User: The target is the TINCR ubiquitin domain containing protein from Sarcopterygii, possibly just one domain: METLRRSLSRWKRYHIKVHLDEDDILLPLTVKPTDTVMDLRAHLVREGITSWKKTFYYNARQLGEHETIKEAKIQNGSVLLLISDK

The starting design is a 92-residue minibinder: MSVVEKLLRRAIRAFRKFEEPEAKEAKKRLRELLREYVEKRGRVDKRDYERRLDKILEILEKLEKKVGAKEVEKAQELSMDVKYVLNYKINQ

The predicted pose of the binder on its target:
Amino acid sequence: METLRRSLSRWKRYHIKVHLDEDDILLPLTVKPTDTVMDLRAHLVREGITSWKKTFYYNARQLGEHETIKEAKIQNGSVLLLISDK
Amino acid sequence: MSVVEKLLRRAIRAFRKFEEPEAKEAKKRLRELLREYVEKRGRVDKRDYERRLDKILEILEKLEKKVGAKEVEKAQELSMDVKYVLNYKINQ
């Protein structure tokens, strides 16, 4: 089903969830390993969700704006937390 | 309508209740961004737009001091959302 297609899909997509702490909602997102945290904010905008002055966390660690999904060691099925700064 | 156009229109609308010179100036600059975006069918210089949005955010800080942070917050959020979308990479 997938031998050649897997080889060609090294640019695969990860299916993650963002827990919007304020709303207590798990929002599914599809992202690439090369996406940055800033790119995650753009994904949220497309969903009608603002994230200015909110911080992303993964495994209790705060993520930097230019940190990629790959650098953060986020994997398919991972859950991120988005919390207001104040 | 594109996401950027929608956000710019919403940001402009967020200023309609303010009479301060800062609000009028911010609205003018947002309208220029919107007009250019529509005329060029979204094929704009993203660095130029980012710089111009940063100037608008500076003006909003001045307005914030006059009318309060809560009153300007929506316009600030919308302006930031435009920056995020313009910096967005195309995923495949």

Where do they meet?

Reply: The binder's fourth helix lies against a target helix and the loop after it. Binder Gln76, Glu77 and Met80 gather at target Trp52, while binder Asp81 and Val85 rest on target Val45. Binder Tyr84 covers target Arg41 and Ala42, binder Asn87 meets target Met38, and binder Tyr88 spans target Ala42, His43 and Arg46. All structures and binding outcomes here are computed predictions, not measurements.

User: What happens to binding when the binder carries Q76K?

Reply: It likely stays put. Lysine leans on target Trp52 as glutamine does, suggesting that their shared hydrocarbon stretch supplies the contact. The starting design stays.

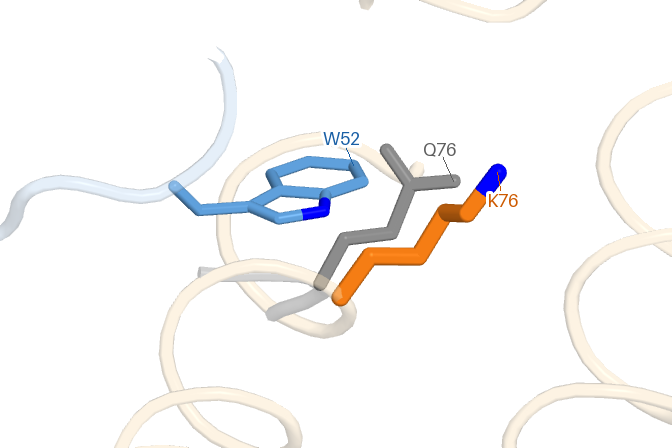
Q76K beside target Trp52, with the old side chain gray, the new one orange and the target's residues blue. Here and below, any dashes link polar atoms that lie close in one sampled model; the description keeps to bonds found in a majority of the models.

User: Would L7V+D81A be a stronger or a weaker candidate?

Reply: Much weaker, by prediction. Binder Leu7, in the first helix, grazes target Val45, and binder Asp81 sits against it. With both shortened, the binder cannot be placed reliably. Lost packing around that valine is plausible, but either mutation could be responsible.

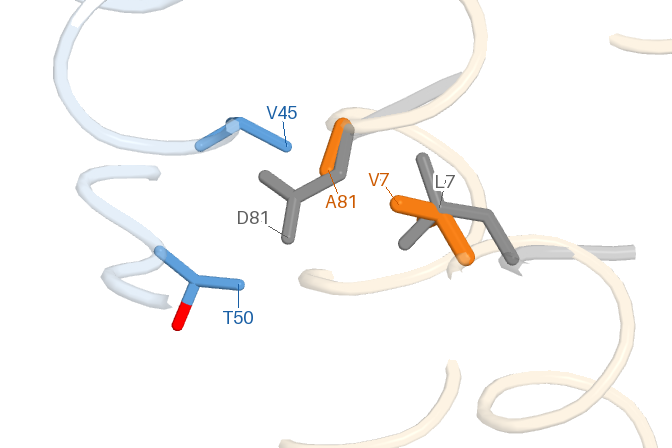
L7V+D81A with target Val45 and Thr50.

User: Which is predicted to bind more tightly, Y84I+Y88E or the best design so far?

Reply: The best design so far, by a wide margin. The binder's two tyrosines cover the target helix between Arg41 and Arg46, and without them no dependable arrangement emerges. A smaller branched side chain and an acid probably cannot replace those broad rings.

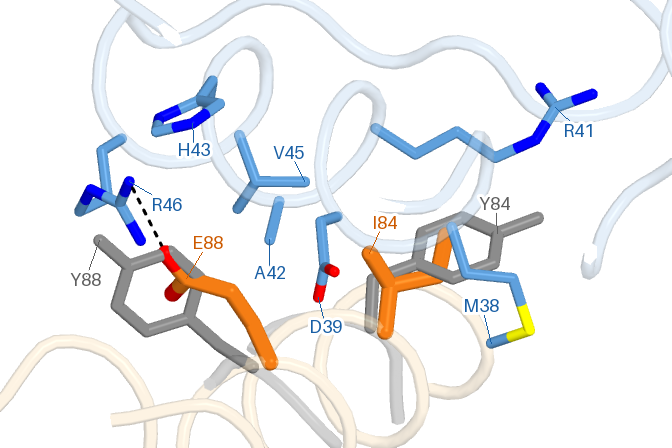
Y84I+Y88E with target residues including Arg41, Ala42, His43 and Arg46.

User: Is Y84V affinity-enhancing, affinity-reducing or affinity-neutral?

Reply: Strongly affinity-reducing, as modelled. Replacing binder Tyr84 alone leaves the docking uncertain. Valine is hydrophobic but presumably too short to cover target Arg41 and Ala42 as the ring does.

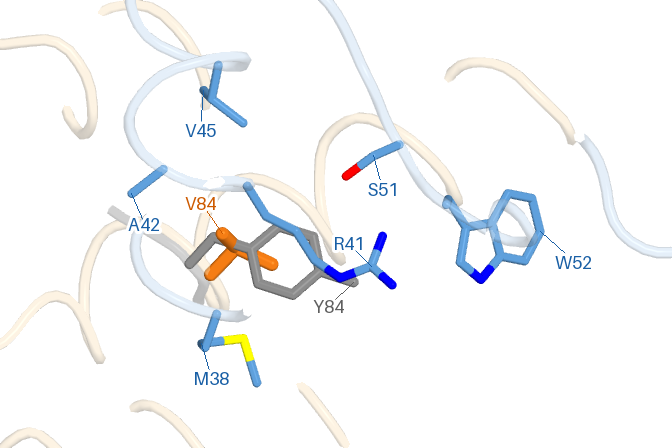
Y84V with target residues including Arg41 and Ala42.

User: What does D81Q+Q92Y do to binding?

Reply: It likely drops sharply. Binder Gln81 still meets target Val45, binder Glu77 gains a hydrogen bond to target Thr50, and the binder's last residue, previously without a steady partner, brushes target Thr34. These contacts do not explain the loss.

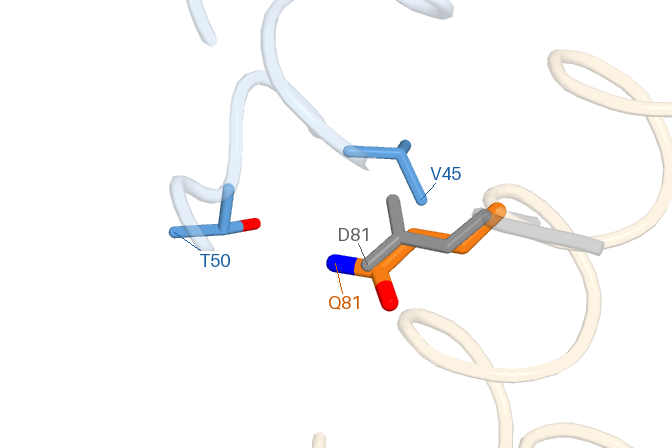
D81Q with target Val45 and Thr50.

User: Would K89M make a stronger or a weaker candidate?

Reply: Far weaker, the prediction suggests. Binder Lys89, late in the fourth helix, only skims target Thr36 and Asp39, yet the methionine variant finds no convincing position. This spot may need a charged or polar tip to suit the polar target surface nearby.

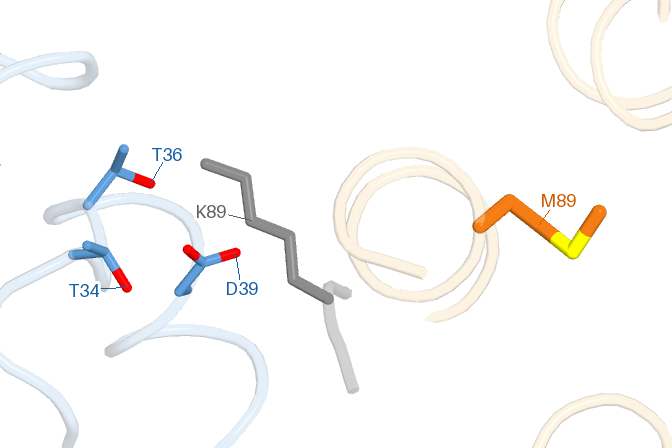
K89M laid onto the earlier design's pose, with target Thr34, Thr36 and Asp39.

User: Compare E73D+E77R with the best design so far: which should bind more tightly?

Reply: The best design so far is predicted to. Shortening binder Glu73 removes its faint touch on target Trp52, while binder Arg77 keeps that tryptophan and adds target Thr50. The charge reversal may be unfavorable, though the two effects cannot be separated.

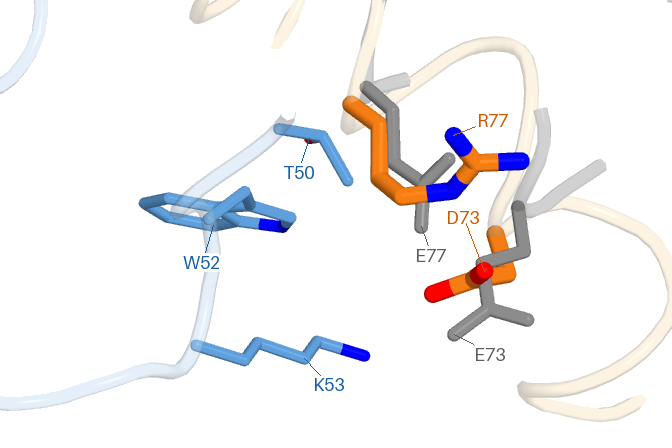
E73D+E77R with target Thr50, Trp52 and Lys53.

User: How would you categorise Q76M?

Reply: Affinity-neutral, by prediction. Methionine takes over glutamine's contact with target Trp52. Together with the lysine result, this suggests that binder position 76 accepts long, flexible side chains of differing polarity.

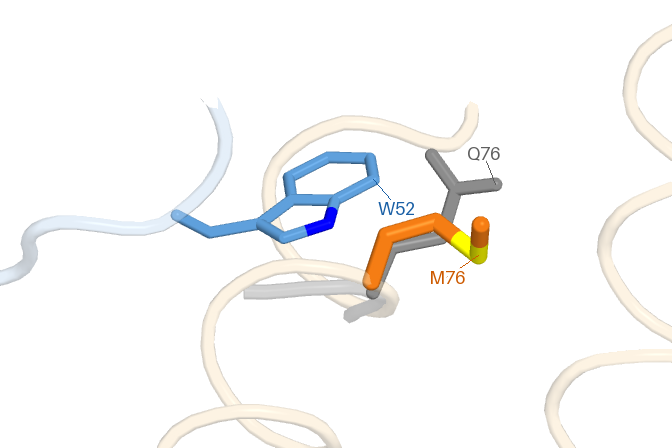
Q76M beside target Trp52.

User: What happens to binding with L7V+Y84Q?

Reply: It likely falls steeply. Binder Leu7 and Tyr84 ordinarily meet the target helix, but this variant has no trustworthy placement. Losing the ring over target Arg41 and Ala42 would fit the Y84V result, although L7V may contribute.

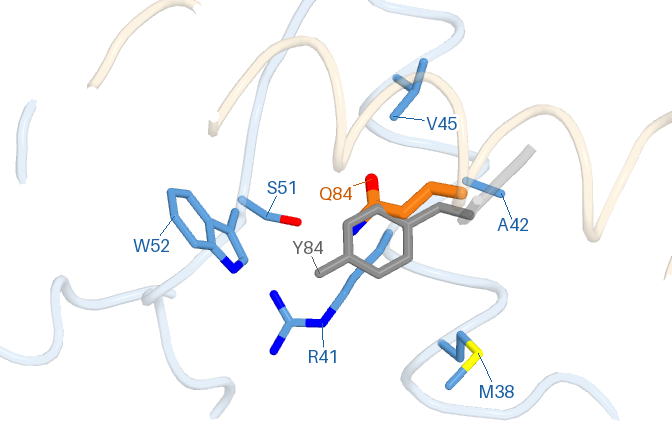
Y84Q laid onto the earlier design's pose, with target residues including Arg41 and Ala42.

User: Is N87Y a stronger or a weaker candidate?

Reply: Neither; it is modelled as equivalent. Binder Asn87 touches target Met38, and tyrosine extends that to target Asp39. The added contact brings no evident benefit, so the starting design remains the reference.

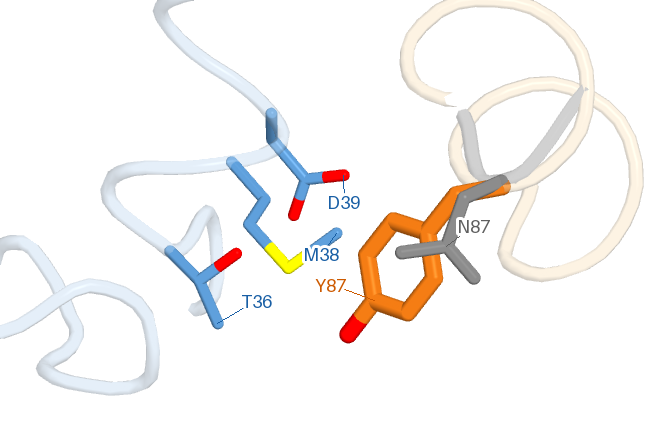
N87Y with target Thr36, Met38 and Asp39.

User: Which is expected to bind more tightly, Y84W+Q92M or the best design so far?

Reply: The best design so far, by a lot. Binder Trp84 keeps target Arg41 and Ala42 and adds target Met38, Ser51 and Trp52, but binder Asn87 loses its contact with that methionine. Binder Met92 just reaches target Lys32. The larger ring may disturb neighboring packing, though this pair does not isolate it.

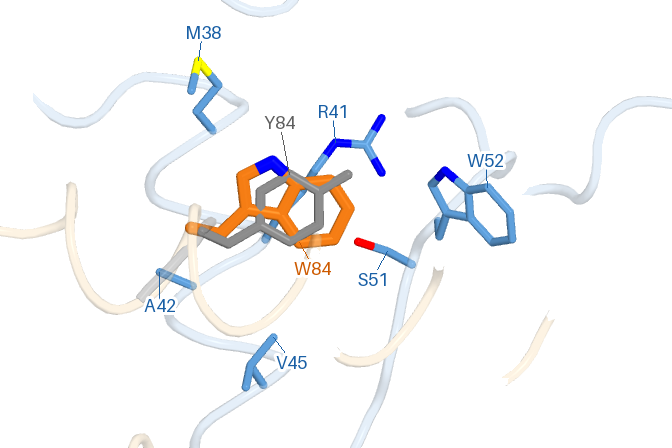
Y84W with target residues including Met38, Arg41, Ala42 and Trp52.

User: Does K89E enhance affinity, reduce it or leave it alone?

Reply: It is predicted to enhance it greatly. Lysine's glancing contacts with target Thr36 and Asp39 give way to a salt bridge between binder Glu89 and target Arg46. Binder Gln92 also gains a hydrogen bond to target Lys32. Since methionine fares badly here, the gain probably comes from supplying an acid and not merely removing a positive charge. This becomes the best design so far.

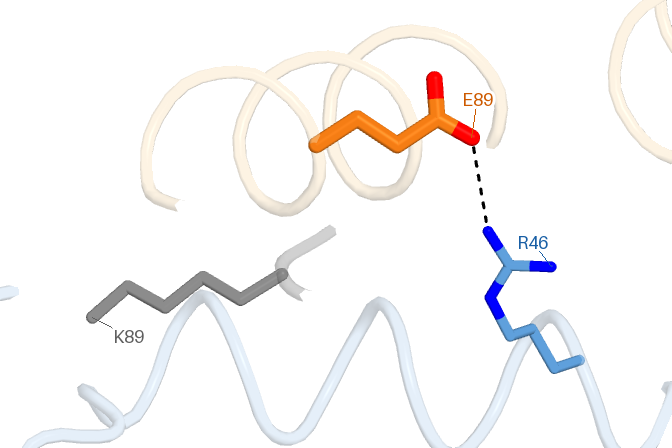
K89E with target Arg46, the old binder laid onto the new pose.

User: What happens to binding on adding I12L?

Reply: It likely goes up. Neither isoleucine nor leucine at this position in the binder's first helix holds a target contact, so the interface offers no explanation; packing within the binder may improve. I12L is carried forward with K89E.

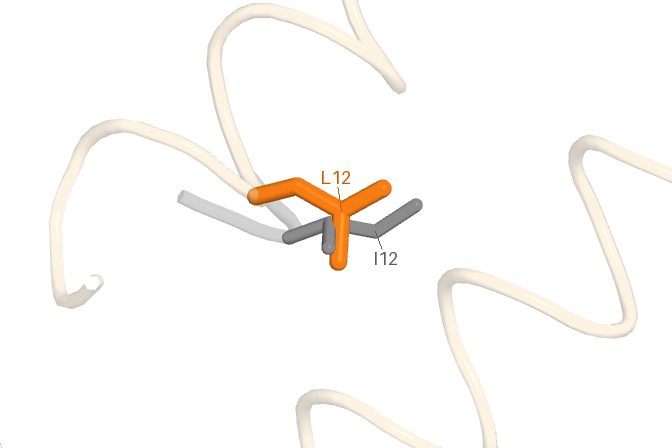
I12L, with no target residue close enough to draw.

User: Would adding F15L+E50I give a stronger or a weaker candidate?

Reply: Stronger, as computed. These positions, in the binder's first and third helices, have no lasting target contact before or after. Binder Asp81 does gain packing against target Thr50, hinting at an indirect adjustment from either mutation or both. Both join the best design so far.

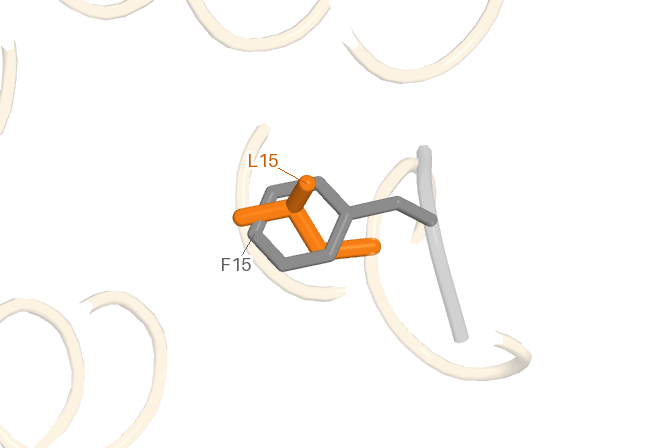
F15L, with no target residue near enough to show.

User: Between E77F and the best design so far, which binds more tightly?

Reply: The best design so far, by a large predicted margin. Binder Phe77 keeps glutamate's contact with target Trp52 and adds target Thr50, but binder Tyr84 loses a contact it now makes with target Met38. The Arg77 variant also fares worse, so this position may prefer an acid or less bulk.

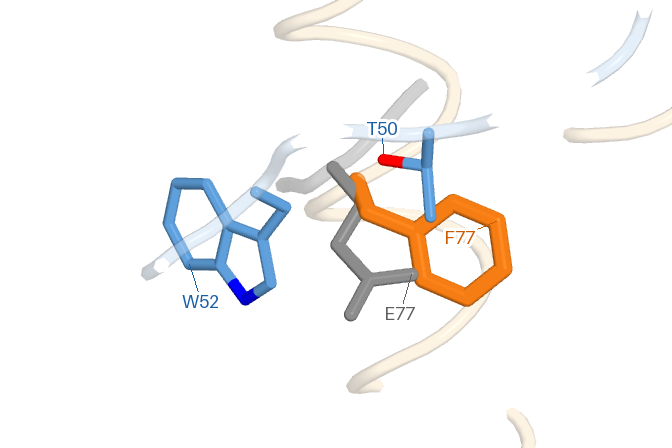
E77F with target Thr50 and Trp52.

User: Which category fits R29K?

Reply: Affinity-neutral, as modelled. This swap in the binder's second helix preserves the positive charge, and neither side chain settles against the target. It is not kept.

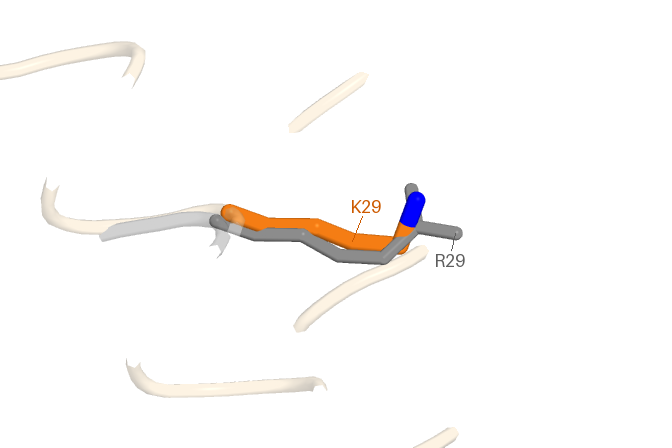
R29K, with no target residue within drawing range.

User: What does L7I+V85L do to binding?

Reply: It likely stays level. Binder Ile7 grazes target Val45 as leucine does. Binder Leu85 retains that same partner and also reaches target Ala42 and Arg46. There seems to be room for these modest hydrophobic swaps, but no reward, and neither is kept.

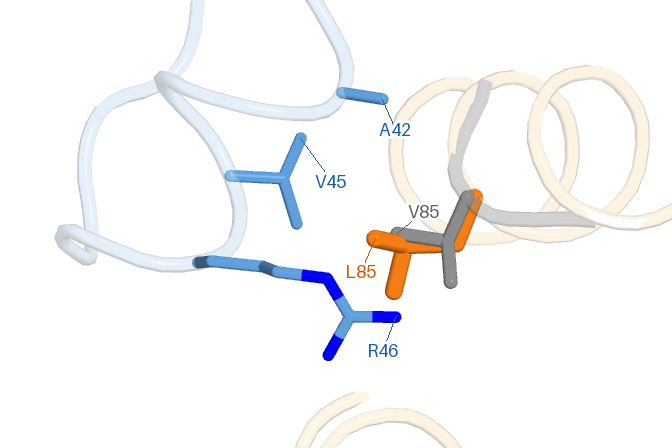
V85L with target Ala42, Val45 and Arg46.

User: Would V3W+L7W be stronger or weaker?

Reply: Weaker, by prediction. Both positions in the binder's first helix go from skimming target Val45 to pressing on it, and binder Val85 gains target Ala42. The added contacts do not account for the decline; two bulky rings may strain the binder's helix packing.

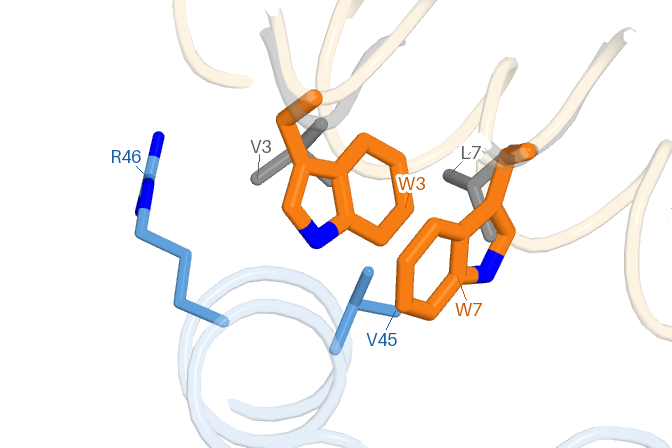
V3W+L7W with target Val45 and Arg46.

User: Compare E73I+Q92M with the best design so far: which binds more tightly?

Reply: Neither; they are predicted to be equivalent. Binder position 73 still only brushes target Trp52. Binder Met92 gives up the hydrogen bond to target Lys32, and binder Asp81 loses its packing on target Thr50, suggesting that neither contact is essential. These mutations are not kept.

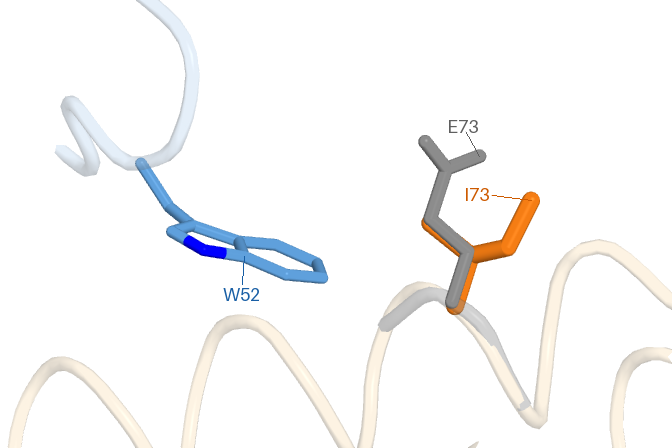
E73I beside target Trp52.

User: Which design comes out best overall?

Reply: The one carrying I12L+F15L+E50I+K89E, which has a confidently modelled interface and is predicted to bind far better than the start.

Its sequence is: MSVVEKLLRRALRALRKFEEPEAKEAKKRLRELLREYVEKRGRVDKRDYIRRLDKILEILEKLEKKVGAKEVEKAQELSMDVKYVLNYEINQ

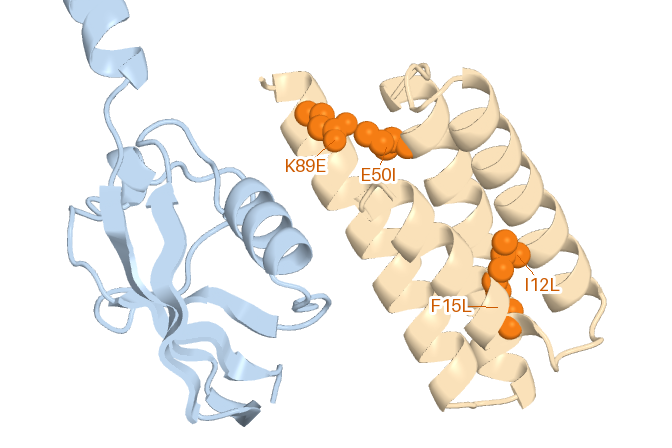
The whole final complex, with the target pale blue, the binder pale orange and side chains that differ from the start as orange spheres.

User: What does this target want from a binder?

Reply: The predictions favor a helix laid along the target from Met38 to Arg46 and reaching Trp52. The clearest single gain is an acid at binder position 89, paired with target Arg46.

They favor tyrosine at binder position 84, over target Met38, Arg41 and Ala42; every variant replacing it fares far worse. Binder Tyr88 on the target helix and binder Asp81, which hydrogen-bonds to target Thr50, also look worth keeping, though each is changed only alongside another mutation. A medium hydrophobic side chain suits binder position 85, against target Val45.

Around target Trp52, they favor binder Glu77 and accept several flexible side chains at position 76; binder Met80 sits there too but is never varied. Away from the interface, they favor binder Leu12 and the Leu15 and Ile50 pair.

In the binder, they disfavor methionine at 89, phenylalanine at 77 and paired tryptophans at 3 and 7. Touching more of the target does not by itself improve predicted binding.